A minibinder for ketosteroid isomerase

The binder covers a stretch of beta sheet and the neighboring loops on ketosteroid isomerase from Micrococcales, a surface that mixes aromatic, aliphatic and charged side chains. The starting design has 92 residues, with a long N-terminal loop leading into its helices.

Target sequence: MQRESGDAHIRRYYEVVDAGDVEGVLDIFTDDATYCRPGYEPMAGREALRAFYSGDRVIESGRHSVTSLLIDGDEAFVRGEFNGVLKDGSDAHLEFADFFRFGAGDHIAYRQTYFYAPLV

Starting binder sequence: QAHDDDFADDEGEPEFGSAEEFFEAFLKDLKEALEELKEHSSYKMLKALLAVYKEIFEQQIKFVDPKNREDLQKEFNEIEEEWEEAIDEKKR

Predicted complex (target, then binder):
Amino acid sequence: MQRESGDAHIRRYYEVVDAGDVEGVLDIFTDDATYCRPGYEPMAGREALRAFYSGDRVIESGRHSVTSLLIDGDEAFVRGEFNGVLKDGSDAHLEFADFFRFGAGDHIAYRQTYFYAPLV
Amino acid sequence: QAHDDDFADDEGEPEFGSAEEFFEAFLKDLKEALEELKEHSSYKMLKALLAVYKEIFEQQIKFVDPKNREDLQKEFNEIEEEWEEAIDEKKR
């Protein structure tokens, strides 16, 4: 994947997620994509991802900001920050990293998220 | 603050009951990630990922009870050596 195309795909992914557009998010993944997070079972396939992105969330609204991006072949690595408001009105700030591997049509085939936030 | 069951479904936010539980998952993930990535990923990508794991470890270890930090550091160092070997092998 060329860097400029990968940048657009990654930024679009976060824009669609921030908008709460579940079908838009699913369209960015391949049909058999996997999403992993430390401490949770991997989610595999469109129905598992749909359940995740359409489930009840504690976040009322928020924004992912990309602070660093590395694209190398069909892989991308992102460092960023999330700033949002929870449904109880409190603020959330979280540093994160994401690893992406692209598949057919430059859609996301694999995503792994890493967290920088302190445990509190 | 956050409701625990709702917080677990949040985009990009982990839910752990203690720093020790976080590090159990973190170190397990670090070991498994190398196995998943080393055949396909470039040394540059592995190096970037390892740097993030190290930064997270250094930031979060301060929340662990001081008496437990040395053991976690040893575990991290052992896994880090495995990553460095894989990176060196691919960098050539």
């Amino acid at each position: 994947m060329q860097r400029e195309s990968g940048d657009a795909h990654i930024r679009r992914y976060y824009e669609v997620v921030d908008a709460g557009d579940v079908e838009g998010v699913l369209d960015i993944f391949t049909d058999d994509a996997t999403y992993c997070r430390p401490g949770y079972e991997p989610m595999a396939g469109r129905e598992a991802l749909r359940a995740f992105y359409s489930g009840d969330r504690v976040i009322e609204s928020g924004r992912h900001s990309v602070t660093s991006l590395l694209i190398d072949g069909d892989e991308a690595f992102v460092r960023g920050e999330f700033n949002g408001v929870l449904k109880d009105g409190s603020d959330a700030h979280l540093e994160f990293a994401d690893f992406f591997r692209f598949g057919a049509g430059d859609h996301i085939a694999y995503r792994q998220t890493y967290f920088y936030a302190p445990l509190v | 603050q956050a409701h625990d069951d709702d917080f677990a479904d949040d985009e990009g936010e982990p839910e752990f009951g203690s720093a020790e539980e976080f590090f159990e998952a973190f170190l397990k993930d670090l070991k498994e990630a190398l196995e998943e990535l080393k055949e396909h990923s470039s040394y540059k990508m592995l190096k970037a990922l390892l740097a993030v794991y190290k930064e997270i470890f250094e930031q979060q270890i301060k929340f662990v009870d001081p008496k437990n930090r040395e053991d976690l550091q040893k575990e991290f160092n052992e896994i880090e050596e495995e990553w460095e070997e894989a990176i060196d092998e691919k960098k050539r």

All structures and binding outcomes here are computed predictions, not measurements. Each trial alters the working design, the best binder so far, and every change is to a binder residue.

Binder loop residue D9 grazes target F52 and R57, and G12 grazes target L94 and F115. Is the binder predicted to attach better after D9->H + G12->F? No, about as before, so the working design stays. The binder shifts, with H9 brushing target R37 and R57. F12 finds no lasting partner, which may be why its large ring adds nothing.

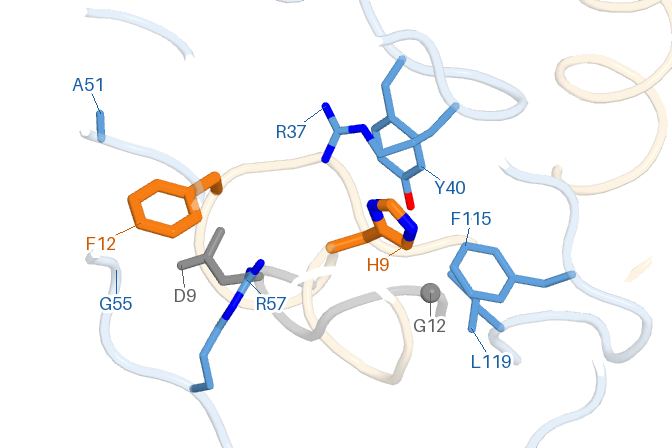
D9->H + G12->F near target R37, R57 and F115, with old side chains gray, new ones orange and target residues blue. Each close-up shows one of several predicted models, with close polar atoms joined by dashes; the text goes by what most predictions agree on, which may be fewer bonds.

Binder G12 still skims target L94 and F115, while S41, in the loop between helices 1 and 2, hydrogen-bonds to target E75. Which is predicted to bind more tightly, G12->L + S41->K or the working design? The working design. The variant has no reliable pose. Losing serine's short hydrogen bond may matter, even though lysine complements glutamate's charge.

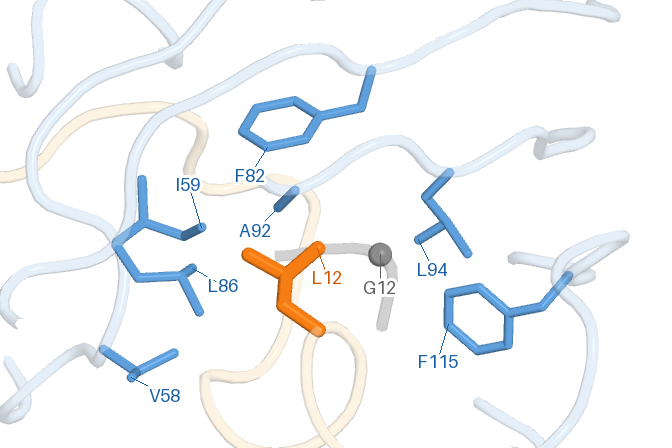
G12->L laid onto the earlier pose, near target V58, L94 and F115.

In the binder's loops, A8 brushes target R37 and Y40, E13 rests on target L94, and S42 hydrogen-bonds to target D72. Would one expect A8->K + E13->L + S42->A to bind less well? Yes, weaker binding is predicted. K8 meets target Y40 and L13 meets target F115, but A42 lacks the hydroxyl for the bond to D72, a plausible cost. Binder M45 and L49 also lose touch with target F77 and Y114, respectively.

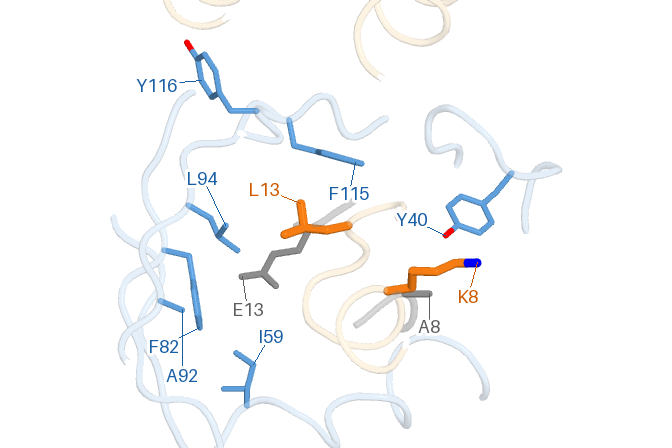
E13->L and A8->K, with target Y40, L94 and F115.

Along the long loop, binder E11 forms a salt bridge with target R111, E13 lies against target L94, and E15 has a backbone hydrogen bond to target Y40. Would E11->R + E13->N + E15->R leave predicted binding unaffected? Yes, essentially, and none is kept. R11 lies on target L86, N13 has no stable contact, and R15 bonds to and rests on Y40. The loop seems able to trade partners cheaply.

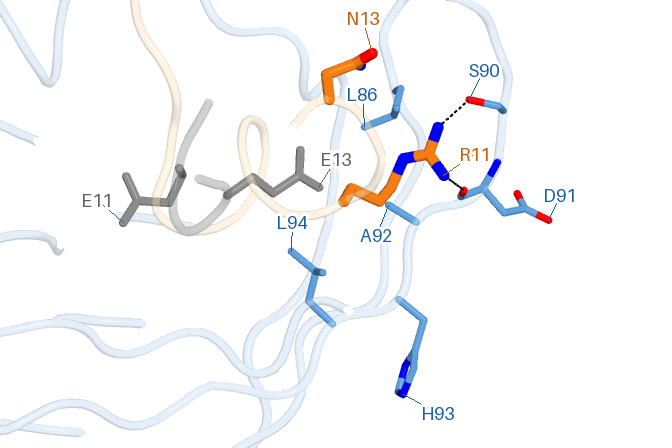
E11->R and E13->N near target L86 and L94, with the old binder laid onto the new pose.

Binder E11 pairs with target R111, and D29 in helix 1 sits against target P38. Does E11->D + D29->E improve the modelled attachment? No, it is about the same, and the pair is dropped. In a shifted pose, D11 only skims target G55, and E29 skims target P38 and Q112. Again the salt bridge looks dispensable.

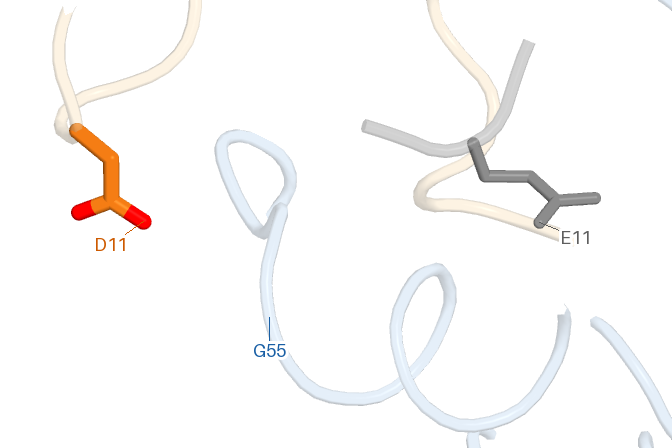
E11->D beside target G55, with the old binder laid onto the new pose.

Binder D29 touches target P38, while S41 and S42 hydrogen-bond to target E75 and D72. Which has the tighter predicted binding, D29->Y + S41->E + S42->R or the working design? The working design, by far. No dependable pose emerges. Both hydroxyls are gone and E41 would bring a negative charge to an acidic patch, though the tyrosine could also contribute.

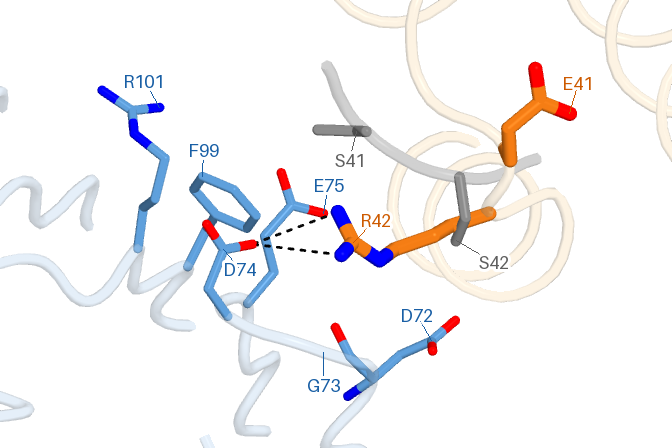
S42->R and S41->E, with target D72, D74 and E75.

Take again binder D29, against target P38, and S41, bonded to target E75. Should D29->W + S41->G be expected to weaken binding? Yes, weaker binding is predicted, and the pose is uncertain. Lysine, glutamate and glycine at 41 have each accompanied a decline, suggesting that serine matters, but a bulky ring at 29 may also fit poorly.

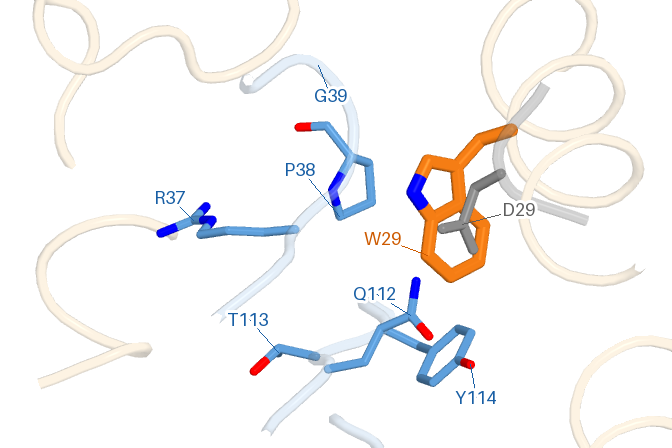
D29->W, with target R37, P38 and Q112.

In the long loop, binder A8 lightly touches target R37 and Y40, and F16 lies on target G39. Is predicted binding unaffected by A8->G + F16->Y? Yes, essentially, so the working design stands. The binder shifts, G8 holds no contact, Y16 only grazes target P38 and G39, and binder D29 leaves P38. These contacts apparently contribute little.

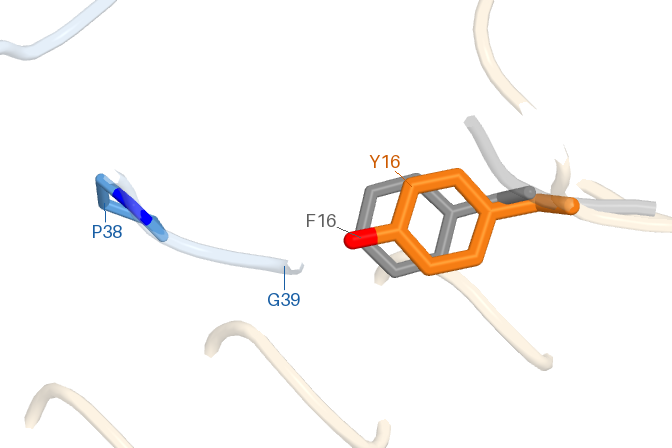
F16->Y near target P38 and G39, with the old binder laid onto the new pose.

In helix 2, binder E55 forms a salt bridge with target R79 and both bonds to and rests on target Y116. Binder Q60 hydrogen-bonds to the backbone of target A117 and L119 and touches P118. Is attachment predicted to improve with E55->Q + Q60->L? No, it is modelled as far weaker, with no trustworthy pose. Glutamine gives up the charge that pairs with R79, and leucine's side chain cannot hydrogen-bond. Either loss could be responsible.

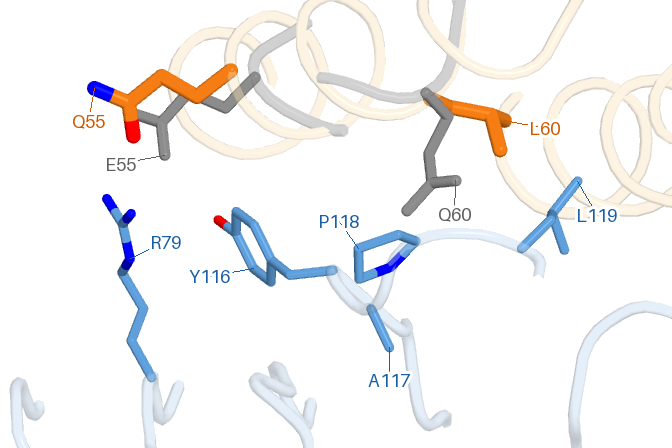
Q60->L and E55->Q laid onto the earlier pose, with target R79, Y116, A117 and L119.

Binder A19 in helix 1 just reaches target L119, and V52 in helix 2 sits on target F77, A97 and Y116. Which is modelled to bind more tightly, A19->Y + V52->M or the working design? The variant, which becomes the working design. Y19 lies against target P118 and V120, while the longer, flexible M52 keeps valine's partners and adds target Y114. Fuller nonpolar contact probably helps, from either or both. As the pose shifts, binder F22 moves from target L119 to P118, and Q60 loses its bonds to target A117 and L119, so those appear inessential.

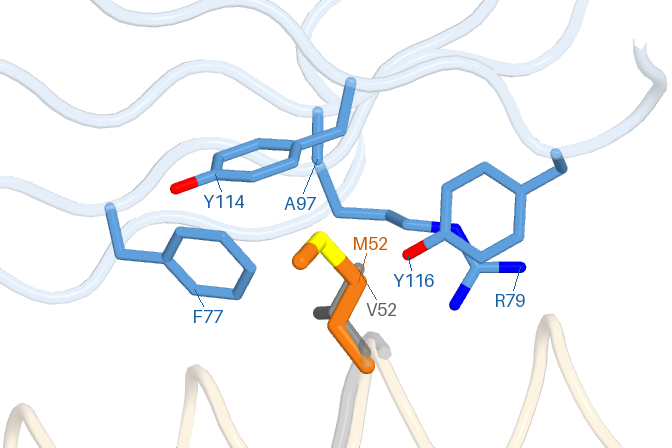
V52->M, with target F77, A97, Y114 and Y116.

Near the binder's N-terminus, H3 grazes target L94 and L119, and A8 now grazes target D56. Is H3->W + A8->W predicted to bind less well than the working design? No, comparable binding is predicted, and neither change is kept. In a shifted pose, W3 covers target P118 and L119, W8 meets target V58, and binder D5 pairs with target R111. The added contacts do not explain the unchanged outcome.

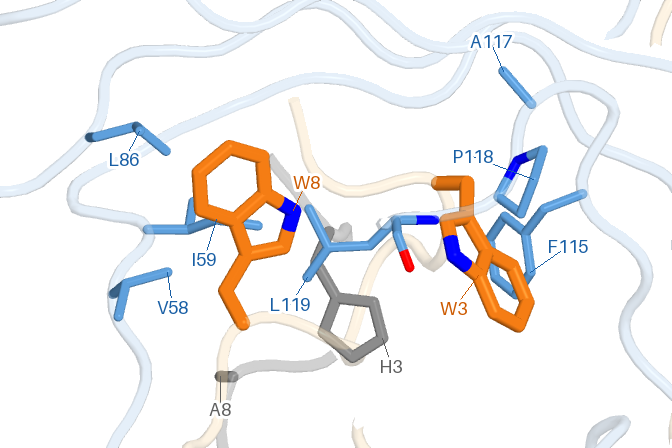
H3->W and A8->W near target V58, P118 and L119, with the old binder laid onto the new pose.

In helix 2, binder A48 rests on target F77 and I56 on target Y116. Would A48->I + I56->L leave computed binding unaffected? No, it drops. I48 adds target L70, L56 adds target Y114, and binder Q60 bonds to the backbone of target F115. However, the pose shifts, parting binder H40 from target D74 and binder M45 from L70. Extra bulk or altered branching may unseat the helix.

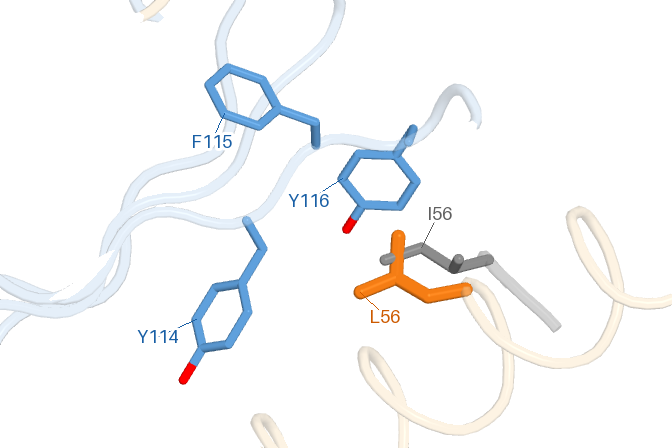
I56->L, with target Y114, F115 and Y116.

Binder E11 now lies near the like-charged target D56, G12 has no lasting contact, and M45 in helix 2 spans target L70, E75, A76, F77 and F99. Does the model have the binder attaching better after E11->P + G12->D + M45->I? Yes, and all three carry forward. Neither P11 nor D12 holds a contact, I45 trades F77 for target D72, and binder F16 gains target P118. Relief of charge repulsion or a better fit of the branched isoleucine could explain the gain.

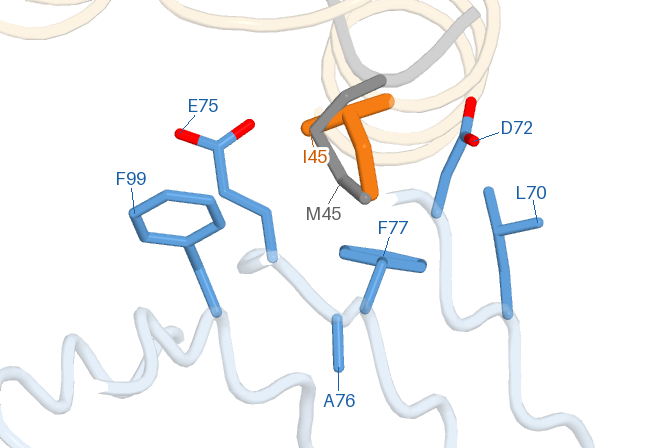
M45->I, with target L70, D72, F77 and F99.

In helix 2, binder L49 nestles against target F77, F99 and Y114, and I56 against target Y116. Which is predicted to hold more tightly, L49->M + I56->F or the working design? The working design, by a wide margin. M49 keeps the same partners and F56 adds target F115, but the pose shifts, and binder E15 and F16 lose their hold on target P118 and L119. As with the earlier leucine at 56, side-chain shape may count for more than added contact.

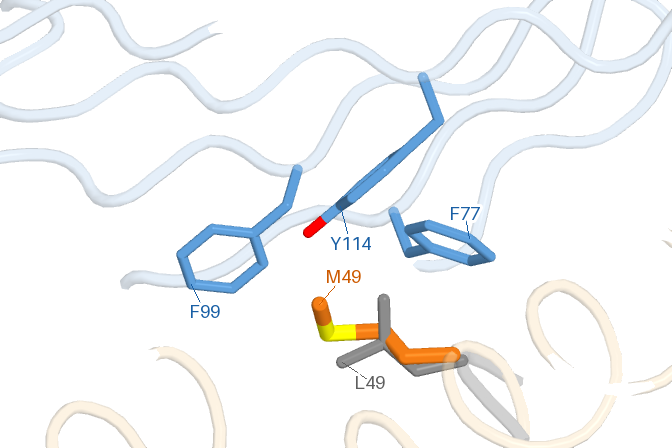
L49->M, with target F77, F99 and Y114.

Binder loop residue F7 touches target V58 and I59. Binder I45 covers target L70, D72, E75, A76 and F99, and L49 covers target F77, F99 and Y114. Would F7->K + I45->A + L49->A be expected to bind less well? Yes, predicted binding is far weaker, with no credible pose. The alanines probably hollow out the nonpolar center of the interface, although the lost phenylalanine may add to the cost.

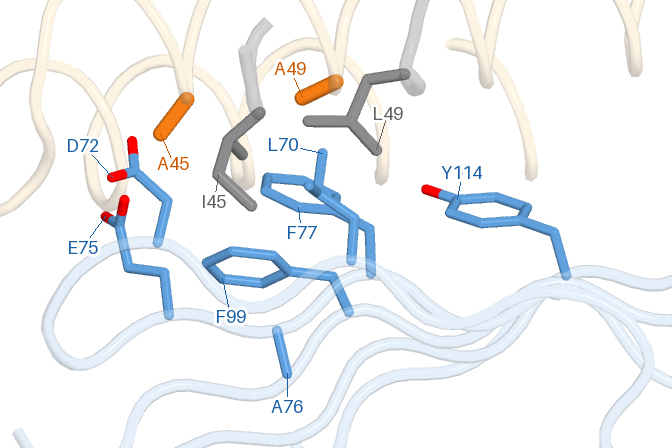
I45->A and L49->A, with target L70, F77, F99 and Y114.

Binder loop residue P14 has no stable contact, and Q59 in helix 2 skims target Y116. Would P14->T + Q59->R leave predicted binding unaffected? No, it rises, and both are kept. T14 only brushes target L119, whereas R59 rests on Y116 and forms a salt bridge with target E95. That pairing is the likelier source of the gain, despite the nearby positive charge of target R79. Binder E15 and F16 again lose target P118 and L119, so this loss alone seems not to explain the setback with L49->M + I56->F.

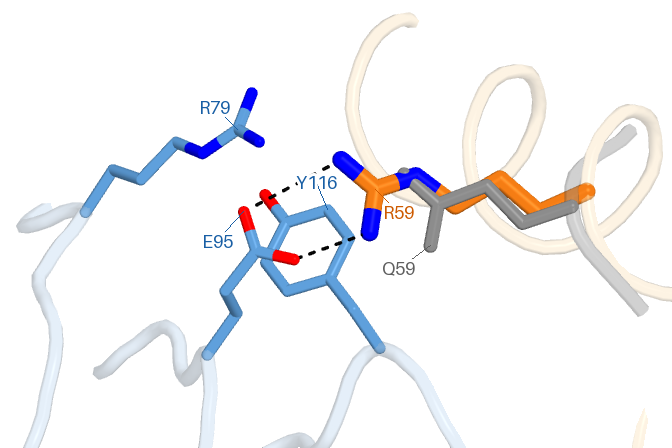
Q59->R, with target R79, E95 and Y116.

This variant is the best overall, with a confidently modelled interface and far better predicted binding than the start. It carries E11->P + G12->D + P14->T + A19->Y + M45->I + V52->M + Q59->R.

Final binder sequence: QAHDDDFADDPDETEFGSYEEFFEAFLKDLKEALEELKEHSSYKILKALLAMYKEIFERQIKFVDPKNREDLQKEFNEIEEEWEEAIDEKKR

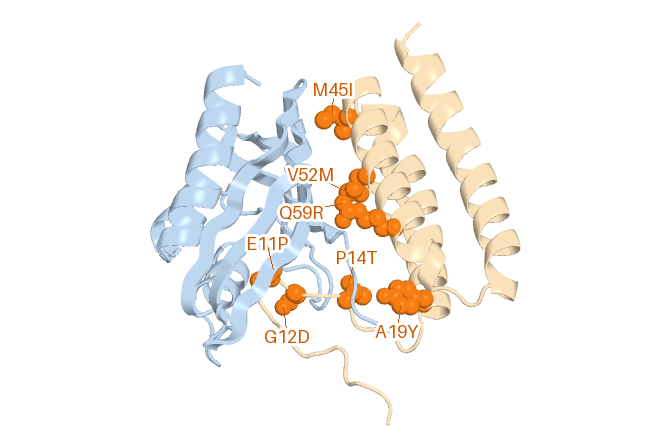
The final complex, with the target pale blue, the binder pale orange and side chains that differ from the start as orange spheres.

Because changes came in groups, the preferences at single positions remain inferences. The predictions favor a nonpolar face on binder helix 2, with I45, a small A48, L49, M52 and I56 covering target L70, F77, A97, F99, Y114 and Y116. Around it they favor small hydroxyl side chains at binder 41 and 42 for target E75 and D72, an acid at 55 for target R79, arginine at 59 for target E95, and a polar Q60, which ends up bonded to the backbone of target Y116. Aromatic binder residues Y19 and F22 suit target V120 and P118.

The predictions argue against replacing the two serines, cutting binder 45 and 49 down to alanine, reshaping 56 along with 48 or 49, or removing the charge at 55 together with the amide at 60. Large aromatics added to the long N-terminal loop bring no predicted gain, even when they touch the target.